# Shaping an antibody against a bacterial YlxR domain

The target was a bacterial YlxR domain-containing protein, possibly represented here by a single domain. The binding site spanned a helical surface, adjoining loops and part of a strand.

Target sequence: MSEPVRTCIGCRRRAPATELIRLVASAPLDGARTVVVDARHRLPGRGAWLHDHPECIALARRRNAFRRALRVSGPLDDSLA

Starting antibody Fv: VH: QVQLQESGPGLVKPSETLSLTCTVSGFSISDYFWHWVRQAPGKGLEWLGVIHEDIPLAYNTPFTSRLTISVDTSKNQFSLKLSSVTAADTAVYYCARSELGAIDHWGQGTLVTVSS VL: EIVLTQSPDFQSVTPKEKVTITCRASQSVRKYLHWYQQKPDQSPKLLIKHASQSVSGIPSRFSGSGSGTDFTLTINSLEAEDAATYYCQQQNSAPYTFGQGTKLEIK

All structures and binding changes were computed, and none was measured experimentally. Heavy- and light-chain residues carry the prefixes H: and L:, while target residues have none. Numbering runs sequentially along each chain.

In the starting model, H:Phe33 lay against Cys11, Glu55 and Leu59, while CDR-H2 met the helix at Glu55, Leu59, Arg62 and Arg63. H:Glu99 formed a salt bridge with Arg13, H:Leu100 rested on His51, and the light chain reached Asp52, His53 and Glu55. Each design was built on the baseline, the best sequence up to that point.

## 1. H:Phe33His and L:Arg30Phe

Modelled with the target, the H:Phe33His, L:Arg30Phe variant was seemingly a weaker binder. The mutations put a polar ring where H:Phe33 had met Cys11, Glu55 and Leu59, and removed the charge that had paired L:Arg30 with Asp52. The variant could not be placed reliably on the target, so its contacts were unknown and neither mutation could be blamed alone. Both were dropped.

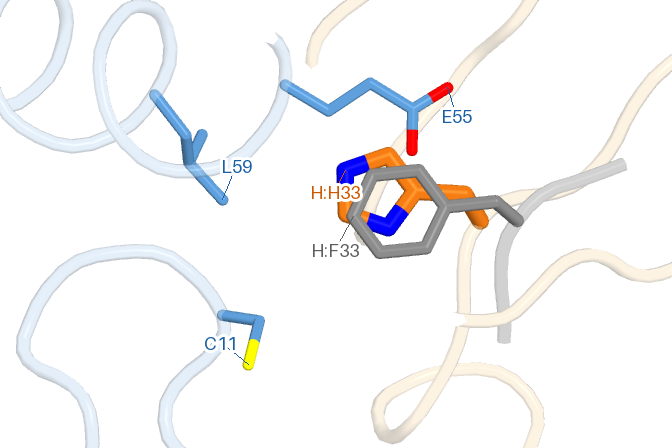
H:Phe33His, with the old side chain in gray, the new one in orange, and target Cys11, Glu55 and Leu59 in blue. In every panel, a dashed line is a polar contact in that particular model; a bond that most other predictions lack is treated as absent in the text.

## 2. H:Glu53Gly

Binding was evaluated for H:Glu53Gly, which was predicted to help. The CDR-H2 glutamate had formed a salt bridge with Arg63, whereas glycine made no lasting contact. The contacts did not explain the gain, although a more flexible backbone may have let the loop settle better. This became the baseline.

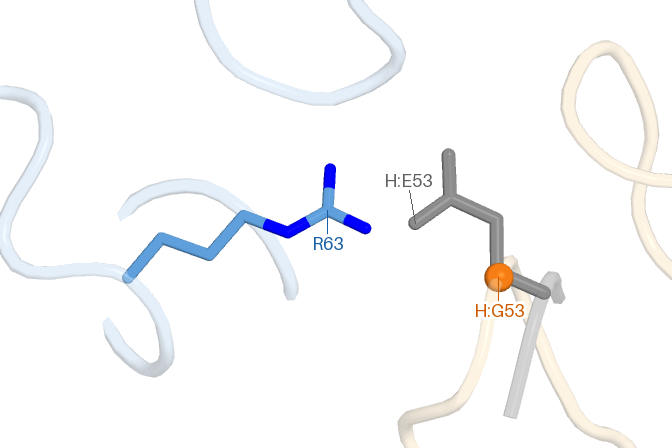
H:Glu53Gly beside target Arg63.

## 3. H:Asp31Glu

Relative to the baseline, H:Asp31Glu did essentially nothing to predicted binding. The CDR-H1 aspartate had only grazed Arg13, and the longer glutamate reached it to form a salt bridge. Elsewhere, H:Ile55 gained packing against Leu59, and the H:Leu57 backbone bonded to Arg62. The cost of stripping water from charged groups may have offset these additions. The mutation was not kept.

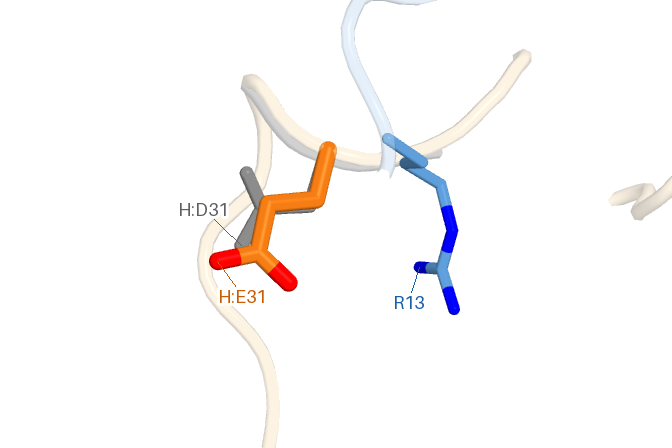
H:Asp31Glu beside target Arg13.

## 4. H:Phe33Val

The H:Phe33Val variant was computed to bind less strongly than the baseline. Phenylalanine had spanned Cys11, Glu55 and Leu59 from CDR-H1, but valine reached only Glu55. Packing of H:His52 on Cys11 and L:Tyr96 on Glu55 also disappeared. Hydrophobicity alone was apparently insufficient without the breadth of the ring, and phenylalanine stayed.

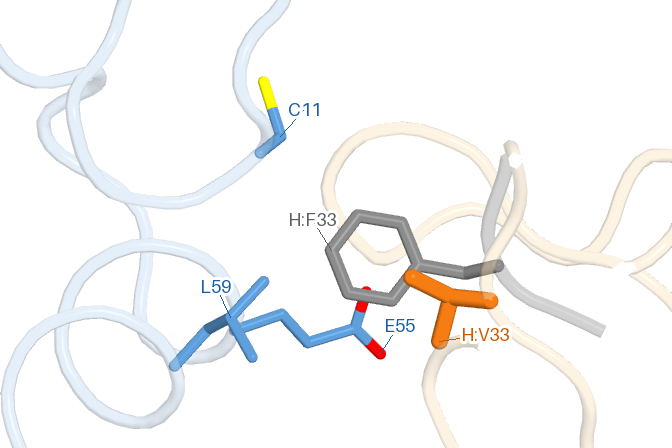
H:Phe33Val with target Cys11, Glu55 and Leu59.

## 5. H:Ala102Thr, L:Arg30Lys and L:Gln91Met

The variant combining H:Ala102Thr, L:Arg30Lys and L:Gln91Met was expected to bind more strongly. In CDR-L3, glutamine had skimmed Pro54 and Glu55, whereas methionine packed against Glu55. L:Lys30 lost the arginine's faint contact with Pro54, and neither residue at H:102 engaged the target.

Elsewhere, H:His35 and H:Ser98 gained hydrogen bonds to Glu55 and H:Phe33 reached Cys56, while the H:Leu100 backbone lost its bond to His53. A closer fit around Glu55 may have helped, but no single mutation could be credited. All three entered the baseline.

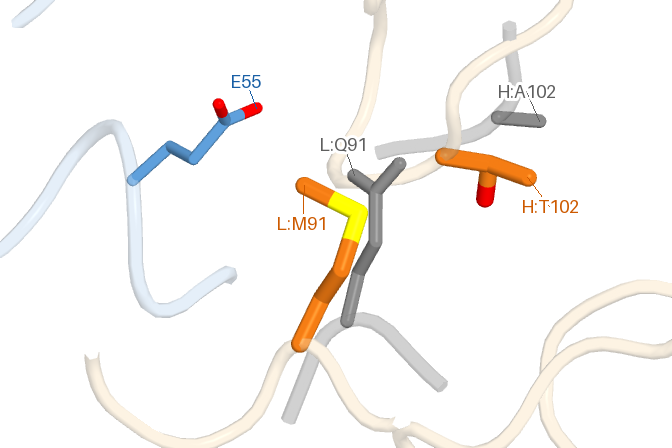
L:Gln91Met and H:Ala102Thr with target Glu55.

## 6. L:Ser52Thr

In the prediction, L:Ser52Thr behaved as a binder equivalent to the baseline. Neither residue at this CDR-L2 position held a contact with the target, so the added methyl group presumably had nothing to act on. Serine was retained.

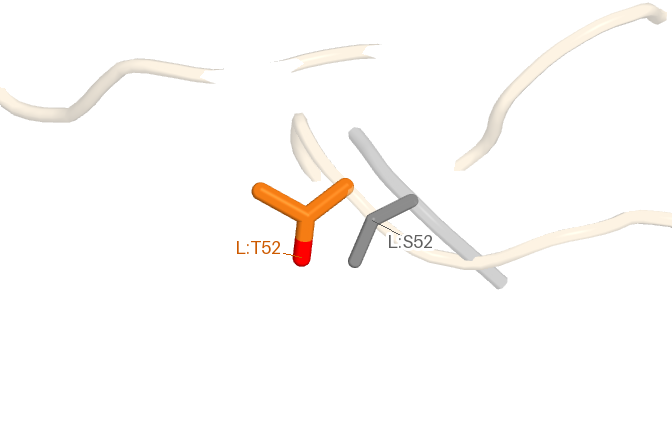
L:Ser52Thr, with no target residue near enough to draw.

## 7. H:Ala58Ser and H:Leu100Pro

The H:Ala58Ser, H:Leu100Pro variant appeared to be a stronger binder in the modelled complex. Position H:58 made no stable contact before or after. In CDR-H3, leucine had lain against His51 and His53, while proline met His51 and Cys56.

New hydrogen bonds linked H:Tyr32 to Arg13, and H:His52 to Arg63 and the Cys11 backbone. Those from H:His35 and H:Ser98 to Glu55 were lost, as was L:Tyr32 packing on Pro54. Proline restricts the backbone and may have held the loop in a better-fitting shape. Both mutations were carried forward.

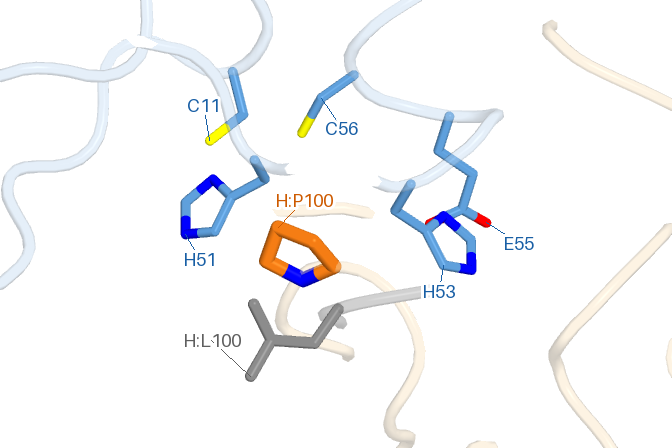
H:Leu100Pro among target Cys11, His51, His53, Glu55 and Cys56.

## 8. H:Ser58Ala

The reversion H:Ser58Ala neither helped nor hurt computed binding. Neither side chain engaged the target from this CDR-H2 position. Because the previous gain survived without serine, H:Leu100Pro was its likely source. The baseline kept H:Ser58.

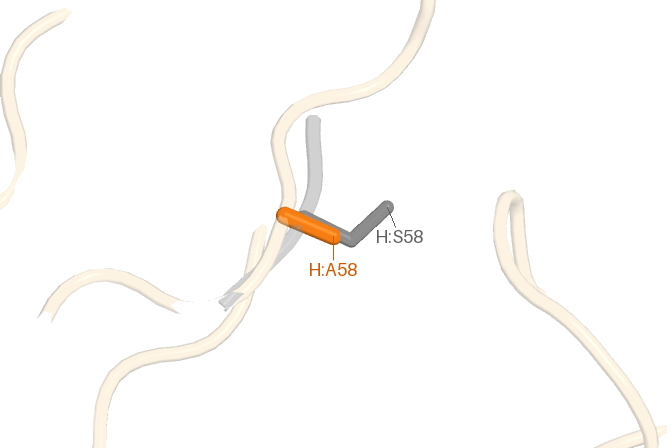
H:Ser58Ala, with no target residue within drawing range.

## 9. H:His52Val

What H:His52Val did to predicted binding was reduce it sharply. Histidine had packed against Cys11 and Leu59 while hydrogen-bonding to Arg63 and the Cys11 backbone. Valine kept only the Leu59 contact, and H:Ile55 lost its packing on Arg63. This position seemed to need a ring that could both pack and form hydrogen bonds, so histidine stayed.

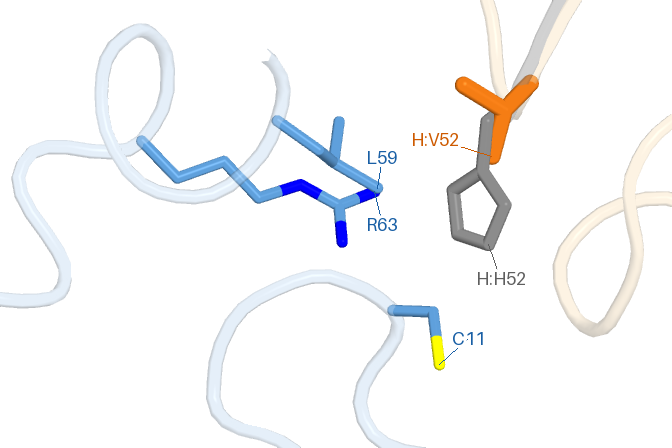
H:His52Val with target Cys11, Leu59 and Arg63.

## 10. H:Pro56Leu

The H:Pro56Leu variant was predicted to bind about as strongly as the baseline. The CDR-H2 proline had brushed Arg62, and leucine formed a hydrogen bond to it through its own backbone. Such a bond needs no particular side chain, which may explain the tolerance. Proline was retained.

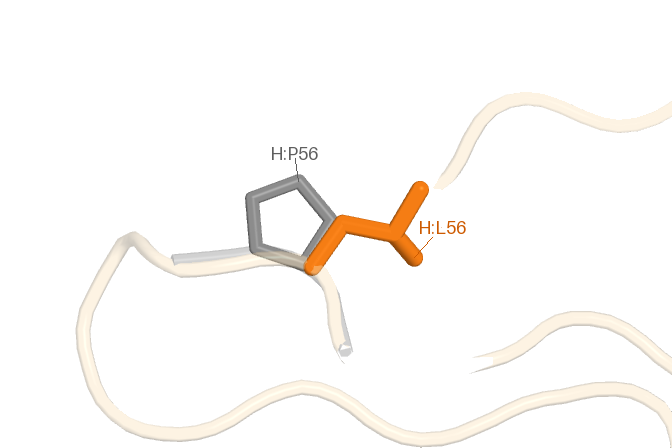
H:Pro56Leu, with no target residue close enough to show.

## 11. H:Val50Asn, H:His52Asp and H:Pro100Tyr

Together, H:Val50Asn, H:His52Asp and H:Pro100Tyr were expected to weaken binding greatly. H:Val50 had made only glancing contact with Glu55, but H:His52 had engaged Cys11, Leu59 and Arg63, and H:Pro100 had met His51 and Cys56. No dependable arrangement of the new complex emerged. Losing histidine was a plausible cause given design 9, though the other mutations could also have contributed. None was kept.

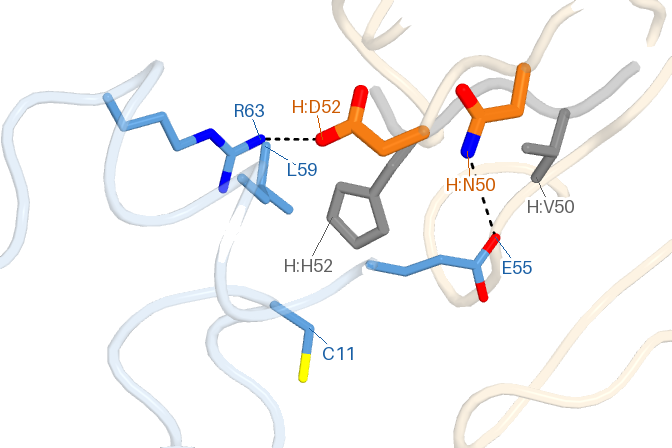
H:His52Asp and H:Val50Asn with target Cys11, Glu55, Leu59 and Arg63.

## 12. H:Gly101Leu

H:Gly101Leu behaved as a severely compromised binder when modelled. The CDR-H3 glycine had lightly touched His53 and Glu55. Leucine packed against His53, and H:Ser58 gained a hydrogen bond to Glu55, so the contacts did not account for the loss. The loop may have needed glycine's small size or backbone freedom. The baseline was unchanged.

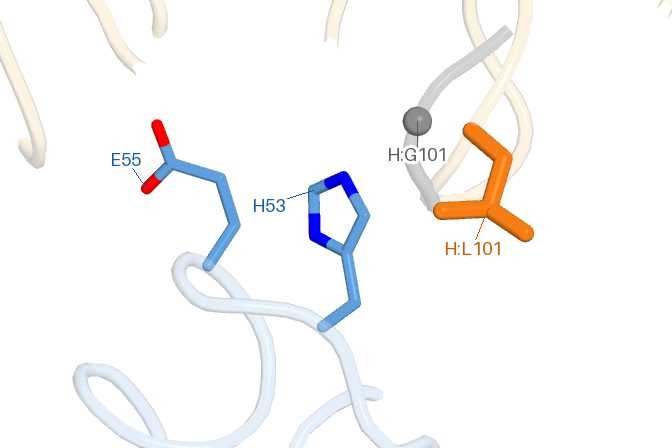
H:Gly101Leu with target His53 and Glu55.

## 13. H:Tyr32Leu, H:Ile55Tyr and H:Gly101Ser

Modelled in the complex, the variant carrying H:Tyr32Leu, H:Ile55Tyr and H:Gly101Ser seemed a far weaker binder. H:Leu32 still lay against Arg13 but lacked tyrosine's hydrogen bond. H:Ile55 had covered Leu59, Arg62 and Arg63, whereas tyrosine met only Arg62. H:Ser101 grazed His53 but no longer Glu55.

H:His52 also lost its hold on Cys11, and a new salt bridge between L:Lys30 and Asp52 did not compensate. The damage could not be assigned to one mutation, and all were discarded.

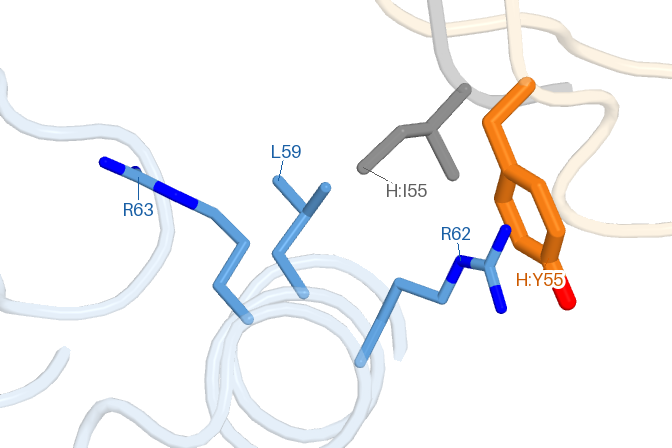
H:Ile55Tyr with target Leu59, Arg62 and Arg63.

## 14. H:Phe33His and L:Tyr32Gln

Binding was evaluated for H:Phe33His with L:Tyr32Gln, a pair predicted to hurt it badly. Histidine packed against and hydrogen-bonded to Glu55 but gave up phenylalanine's contacts with Cys11, Cys56 and Leu59. In CDR-L1, tyrosine had bonded to the Asp52 backbone and rested on His53, while glutamine merely skimmed His53. Reduced packing at either position could have been responsible. Neither mutation was retained.

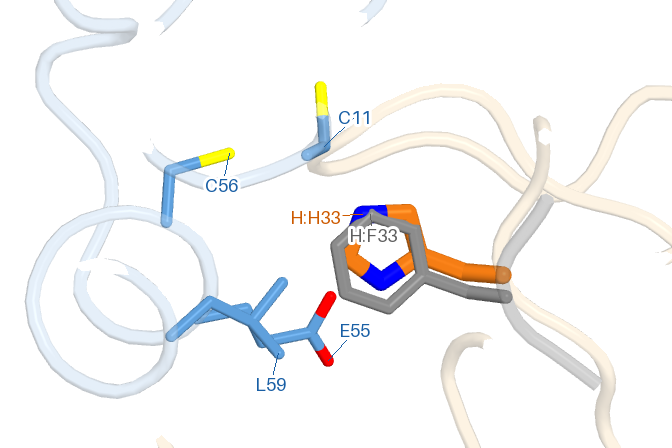
H:Phe33His with target Cys11, Glu55, Cys56 and Leu59.

## 15. H:Trp34Leu

Relative to the baseline, H:Trp34Leu improved predicted binding. Neither side chain made a persistent target contact, leaving the gain unexplained. This CDR-H1 position usually faces into the antibody domain, so a smaller residue may have adjusted how neighbouring H:Phe33 was presented. The mutation was kept.

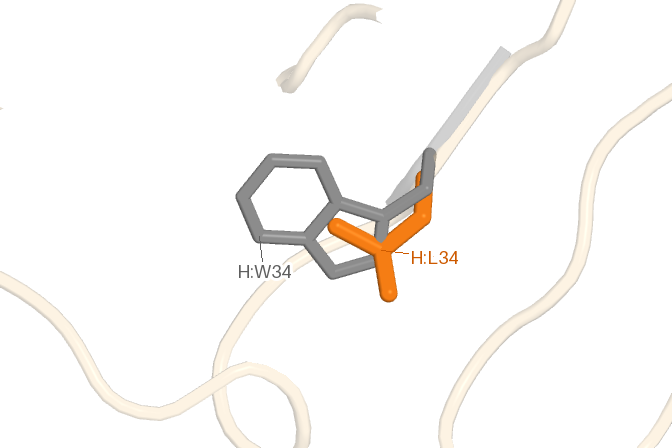
H:Trp34Leu, with no target residue near enough to appear.

## What the predictions favored

Design 15 was the best overall, with a confidently modelled interface and far better predicted binding than the start. It carried H:Trp34Leu, H:Glu53Gly, H:Ala58Ser, H:Leu100Pro, H:Ala102Thr, L:Arg30Lys and L:Gln91Met.

Final sequence: VH: QVQLQESGPGLVKPSETLSLTCTVSGFSISDYFLHWVRQAPGKGLEWLGVIHGDIPLSYNTPFTSRLTISVDTSKNQFSLKLSSVTAADTAVYYCARSEPGTIDHWGQGTLVTVSS VL: EIVLTQSPDFQSVTPKEKVTITCRASQSVKKYLHWYQQKPDQSPKLLIKHASQSVSGIPSRFSGSGSGTDFTLTINSLEAEDAATYYCQQMNSAPYTFGQGTKLEIK

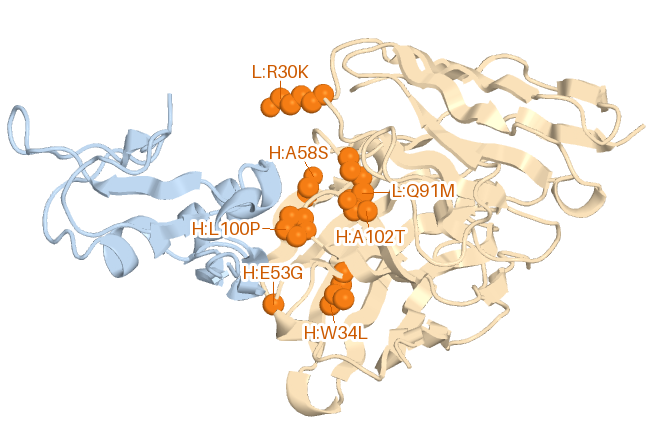
The final complex, with the target in pale blue, the antibody in pale orange and the changed side chains as orange spheres.

The predictions favored a broad, nonpolar ring at H:33 over Cys11, Glu55, Cys56 and Leu59, and histidine at H:52 to combine packing with hydrogen bonds to Cys11 and Arg63. In CDR-H3, they favored proline at H:100 followed by glycine. Around this core, H:Tyr32 and H:Glu99 held Arg13, H:Ile55 covered the helix, and L:Tyr32, L:Met91 and L:Tyr96 engaged Asp52, His53 and Glu55, although none of these was tested alone.

They disfavored a smaller or more polar residue at H:33, loss of histidine at H:52 and bulk at H:101. Salt bridges were a poor guide: adding one at H:31 left predicted binding unchanged, while the mutation that removed one at H:53 improved it.